# Minibinder substitutions against ribosomal protein uL24

A strand glutamate, with an arginine and a valine nearby, marked the site on large ribosomal subunit protein uL24 from Burkholderia mallei.

Target sequence: MNKIRKGDEVIVITGKDKGKRGVVLAVGAEHVTVEGINLVKKHVKPNPMKGTTGGVEAKTMPLHISNVALVDANGKASRVGIKVEDGKKVRFLKTTGAVLSA

Starting minibinder, 68 residues: DEYMYRFRMRQRRRNYGLIMALREKLARRGSAADIQRFYQLRFRANYSNSPDAVREAYREMRRLYEAL

Predicted structure:
């Protein structure tokens, strides 16, 4: 069971984007992509076979999962625990004990 | 499960301007209680398993914004 899922709201806890918050768009093995965070400008070469014209584009780059934490109902960074409820594994926020629905 | 994820994301996108505006207004004019209510409403909107509960959380955010 992944502790961070797409749709979670996270806050960046270290690095240049520390303190920024956003919703997880994608989850990889060790990285997450968070809306509006870790944007870089990238020069995109034209590719006629794909129909792309190129130019400068803002690209959301992945963040390592250790650099983010979930945001609890009090607006605080929280670690995620896993427990069994009614025979199912569920995530909960360690700061508040709140169970996260899917 | 996938339905509720997509529903929450759609509602978040529709209400993104409100979320940003409310955050800014709270920083200038919000009491500690207002700020706590904002975070609780954000949590409900992000994690509720009922479409009605998600919609109501955003309606309450708009009311909070208008009351400041």
């Amino acid at each position: 069971m992944n502790k961070i899922r797409k749709g979670d709201e996270v806050i960046v806890i270290t690095g240049k984007d520390k303190g920024k918050r956003g919703v997880v768009l994608a989850v990889g093995a060790e990285h997450v992509t968070v809306e509006g965070i870790n944007l870089v400008k990238k020069h995109v070469k034209p590719n006629p076979m794909k129909g792309t014209t190129g130019g400068v584009e803002a690209k959301t780059m992945p963040l390592h999962i250790s650099n983010v934490a979930l945001v609890d109902a009090n607006g605080k960074a929280s670690r995620v625990g896993i427990k069994v409820e009614d025979g199912k594994k569920v995530r909960f926020l360690k700061t508040t004990g709140a169970v996260l629905s899917a | 499960d996938e339905y509720m994820y997509r529903f929450r994301m759609r509602q978040r996108r529709r209400n993104y301007g409100l979320i940003m505006a409310l955050r800014e207004k709270l920083a200038r004019r919000g009491s500690a209680a207002d700020i706590q209510r904002f975070y609780q409403l954000r949590f409900r909107a992000n994690y509720s398993n009922s479409p009605d509960a998600v919609r109501e959380a955003y309606r309450e955010m708009r009311r909070l914004y208008e009351a400041l």

That glutamate, target E9, met R42 and N46 of the binder's second helix, while the first helix lay across target K6, G7, V23 and E35. All structures, and all judgments of whether a substitution strengthened, weakened or maintained binding, came from computation rather than measurement. Each candidate was made from the best design so far and compared with it.

## R6N+R44Q

Binder R6 in the first helix and R44 in the second, neither in steady contact with the target, became asparagine and glutamine. Predicted affinity was essentially unchanged, and the starting design was retained. The new side chains also made no lasting contact, which probably explained their indifference to the loss of charge.

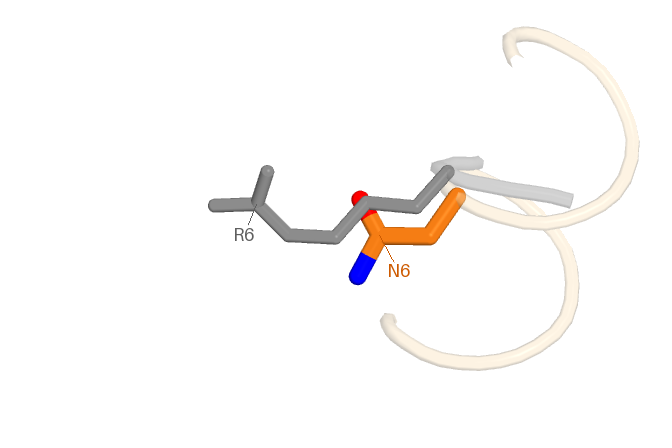
Binder R6N, with the old side chain gray and the new one orange; target residues, blue in other close-ups, were too distant to draw. Dashes in these pictures mark polar contacts in a single prediction; some don't hold up in repeat predictions, and the text doesn't count them.

## R12Q+M20Q

Glutamine replaced two first-helix residues: R12, which lay against target V23 and formed a salt bridge with E35, and M20, which had no steady partner. This candidate was a better predicted binder and was carried forward. Binder Q12 touched target G7 and hydrogen-bonded to its backbone, Q20 reached target E35, and binder Y5 gained a hydrogen bond to the target K6 backbone. These backbone bonds may have seated the helix better, but neither substitution could be credited alone.

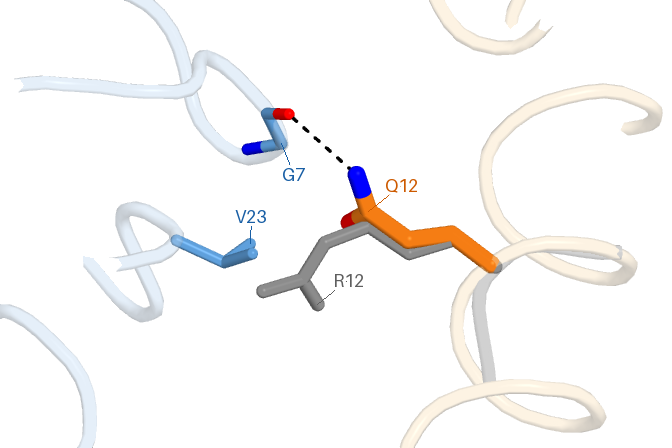
Binder R12Q near target G7 and V23, with the old binder overlaid on the new pose.

## R42L

In the second helix, binder R42 had formed a salt bridge with target E9. With leucine there, predicted affinity increased, and the substitution was kept. L42 rested against the same glutamate without pairing charges. Exposed salt bridges often yield little net energy, so a less flexible, helix-friendly side chain may have covered this spot at lower cost.

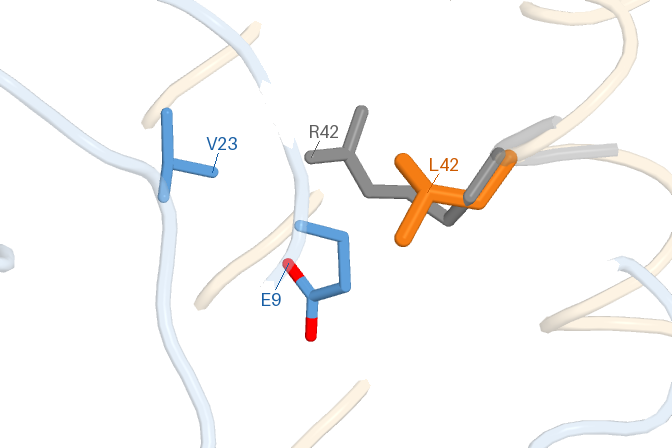
Binder R42L beside target E9 and V23.

## Q12F

Phenylalanine replaced binder Q12, which touched target G7 and V23 and hydrogen-bonded to the G7 backbone. The candidate scored far below the best design so far and was dropped. F12 kept only the V23 contact. A bulky ring unable to bond to the backbone probably suited this partly polar spot poorly.

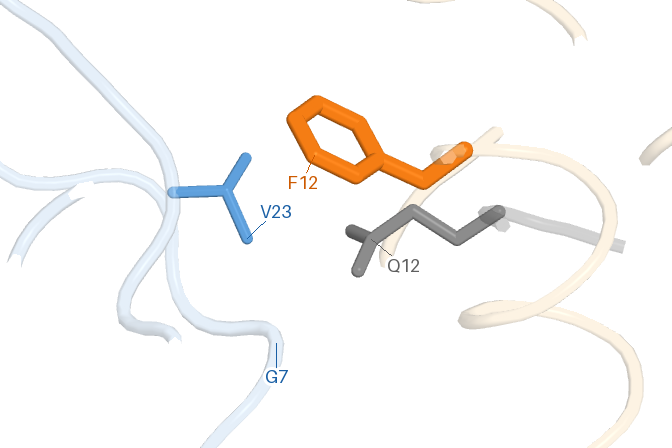
Binder Q12F beside target G7 and V23.

## Q20T

Binder Q20, by now only grazing target E35, was shortened to threonine. The two designs scored about level, so glutamine stayed. T20 formed a hydrogen bond with E35, but that bond may have done little more than replace one to water.

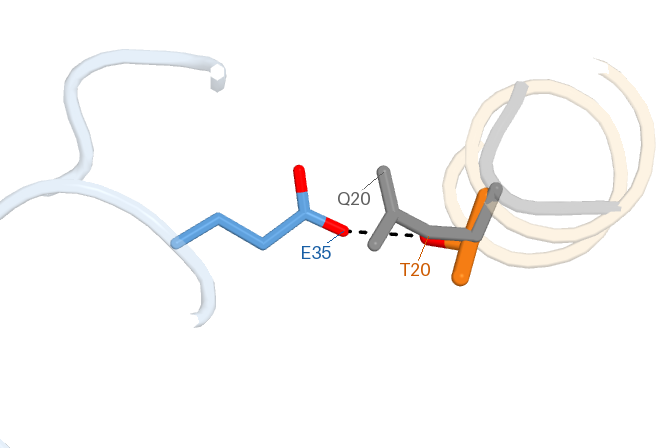
Binder Q20T with target E35.

## Y5I

Near the start of the first helix, binder Y5 lay against target R5 and hydrogen-bonded to the K6 backbone. Isoleucine at this position was predicted to stabilize the complex and was adopted. I5 contacted target A102 instead, while binder R13 moved away from the like-charged target K6 and gained a salt bridge with target E35. The benefit may have come from this wider adjustment as much as from the new nonpolar contact.

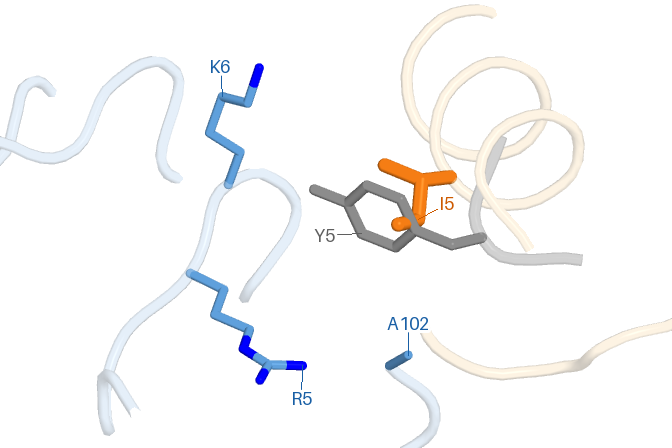
Binder Y5I with target R5, K6 and A102.

## Q12R

This substitution restored the original arginine in place of binder Q12, which still touched target V23 and bonded to the G7 backbone. Predicted affinity held steady, and Q12 was retained. R12 kept the V23 contact and formed salt bridges with target E9 and E35, while binder R13 lost its own bridge to E35. One set of polar interactions apparently compensated for another.

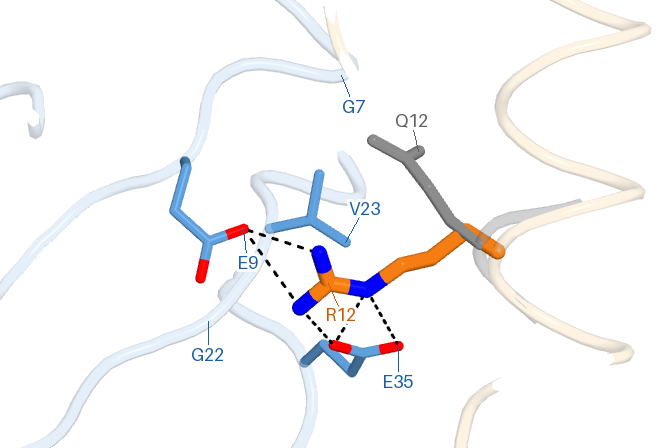
Binder Q12R among target G7, E9, V23 and E35.

## R13H

Histidine replaced binder R13, a first-helix residue that contacted target L25 and paired with E35. The candidate was predicted to bind about as well and was not adopted. H13 only brushed E35, suggesting that the salt bridge was dispensable.

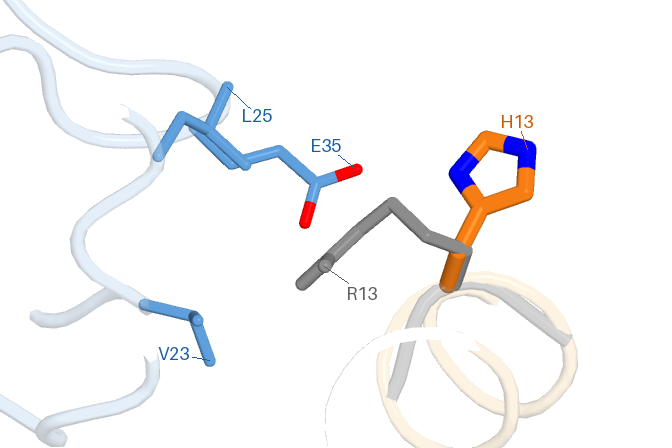
Binder R13H near target V23, L25 and E35.

## R13H+N49Y

The same histidine was combined with tyrosine at binder loop position 49. R13 had engaged target L25 and E35, whereas N49 had scarcely reached target S101. The pair made a poorer predicted binder and was set aside. H13 again grazed E35 and Y49 settled against S101, but binder Q40 lost hydrogen bonds to target A73 and N74. Since R13H alone had been neutral, the tyrosine or the combination probably disturbed the second helix.

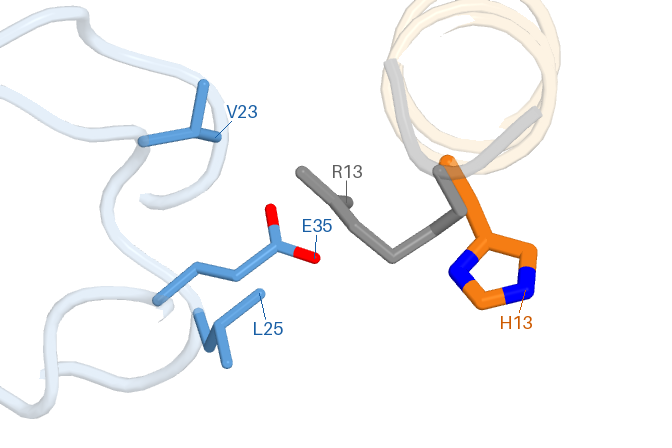
Binder R13H, from the paired substitution, near target V23, L25 and E35.

## R13P+Y39Q

Proline replaced binder R13, the partner of target L25 and E35. Glutamine replaced second-helix Y39, which hydrogen-bonded to target R21 and lay against R21, N74 and G75. Predicted affinity decreased sharply, and neither substitution was kept. The binder could no longer be placed reliably on the target. Proline could have disrupted the first helix, and losing the ring could have loosened the second, but this candidate could not separate the two.

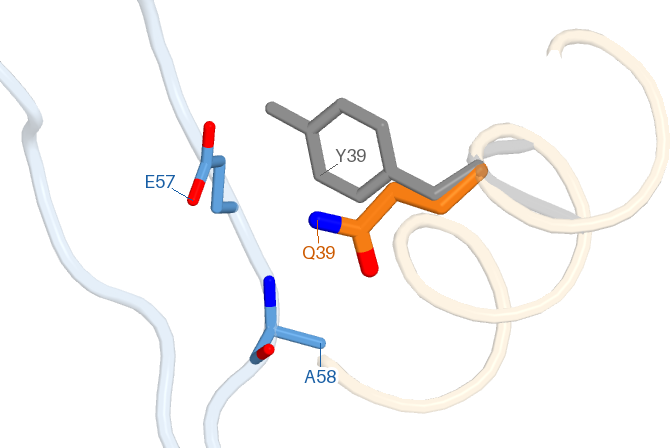
Binder Y39Q, from the paired substitution, with target E57 and A58 and the old binder overlaid on the new pose.

## Y39Q

Here glutamine alone replaced binder Y39 at its contact with target R21, N74 and G75. The candidate was predicted to bind far worse and was discarded. Its position on the target was again uncertain. Y39Q was therefore enough to cause a large predicted loss without proline, perhaps because a flexible amide could not reproduce the tyrosine's broad packing surface.

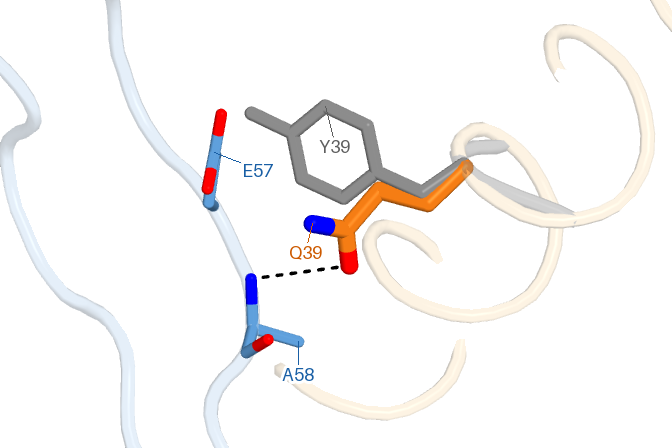
Binder Y39Q with target E57 and A58, the old binder superimposed on the new pose.

## R13D

Aspartate reversed the charge of binder R13, which had touched target L25 and bridged to E35. The substitution was predicted to destabilize the complex, so arginine remained. D13 put a negative charge beside E35, and binder R8 and Q40 lost hydrogen bonds to target S101 and A73, respectively. Given that histidine had been tolerated, repulsion was a likelier cause than the missing salt bridge.

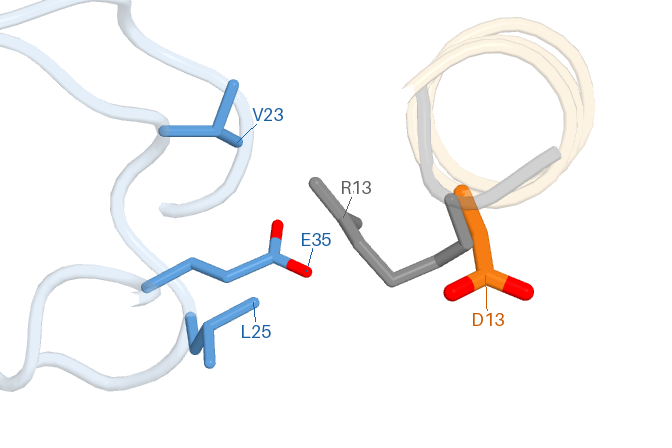
Binder R13D near target V23, L25 and E35.

## N49R

Binder N49, in marginal contact with target S101, became arginine. This candidate scored below the best design so far and was dropped. R49 made no closer contact, while binder Q12, R13 and Q40 lost interactions with target G7, E35 and A73, respectively. Local contacts did not explain the result, although both arginine and tyrosine hinted that the loop accommodated larger residues poorly.

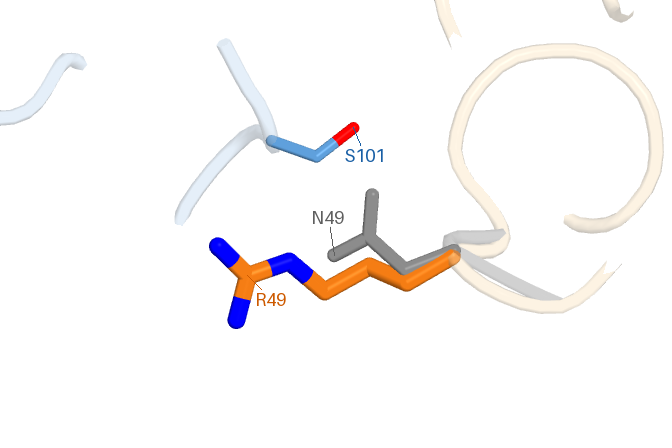
Binder N49R beside target S101.

## M9H

In the first helix, histidine replaced binder M9, which lay over target K6 and G7. Predicted binding changed little, and methionine stayed. H9 touched K6 and hydrogen-bonded to its backbone, a gain possibly offset by the polar contacts that binder R8 and R13 lost.

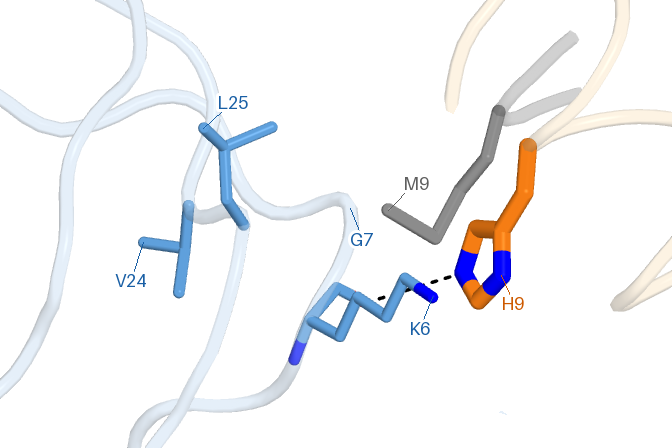
Binder M9H with target K6, G7, V24 and L25.

## Y39L

Leucine took the place of binder Y39, which had covered target R21, N74 and G75 and hydrogen-bonded to R21. The result was a far poorer predicted binder and was not kept. No dependable binding arrangement emerged. Hydrophobicity alone seemed insufficient here, although neither leucine nor glutamine distinguished the value of the ring from that of its hydroxyl.

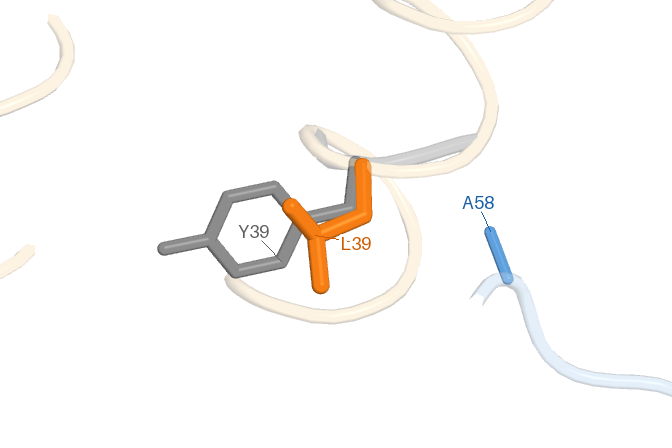
Binder Y39L with target A58, the old binder overlaid on the new pose.

## Y5I+R12Q+M20Q+R42L

The best design overall carried these four substitutions. It was predicted to bind far better than the starting design, with a confidently modelled interface.

Final sequence: DEYMIRFRMRQQRRNYGLIQALREKLARRGSAADIQRFYQLLFRANYSNSPDAVREAYREMRRLYEAL

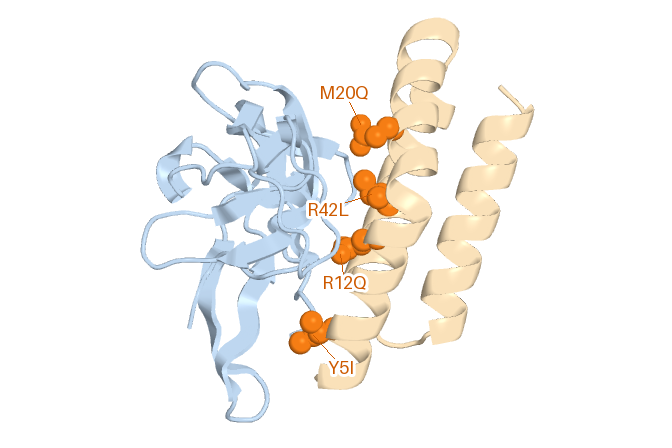
The final complex, with the target pale blue, the binder pale orange and the substituted side chains as orange spheres.

On the binder's second helix, the predictions most clearly favored tyrosine at 39, against target R21, N74 and G75, and preferred leucine to arginine at 42, beside target E9. Binder Q40 bonded to target A73 and N74, F43 covered target D72, A73, L93 and L100, and Y47 met target D8, L100 and S101. Those three binder residues were never varied, so their importance rested on modelled contacts alone.

On the first helix, the predictions favored isoleucine over tyrosine at 5, near target A102, and a long polar side chain, glutamine or arginine, at 12, near target V23. They accepted methionine or histidine at 9, arginine or histidine at 13, and glutamine or threonine at 20. They argued against phenylalanine at 12, a negative charge at 13 facing target E35, large residues at loop position 49, and giving up the tyrosine at 39.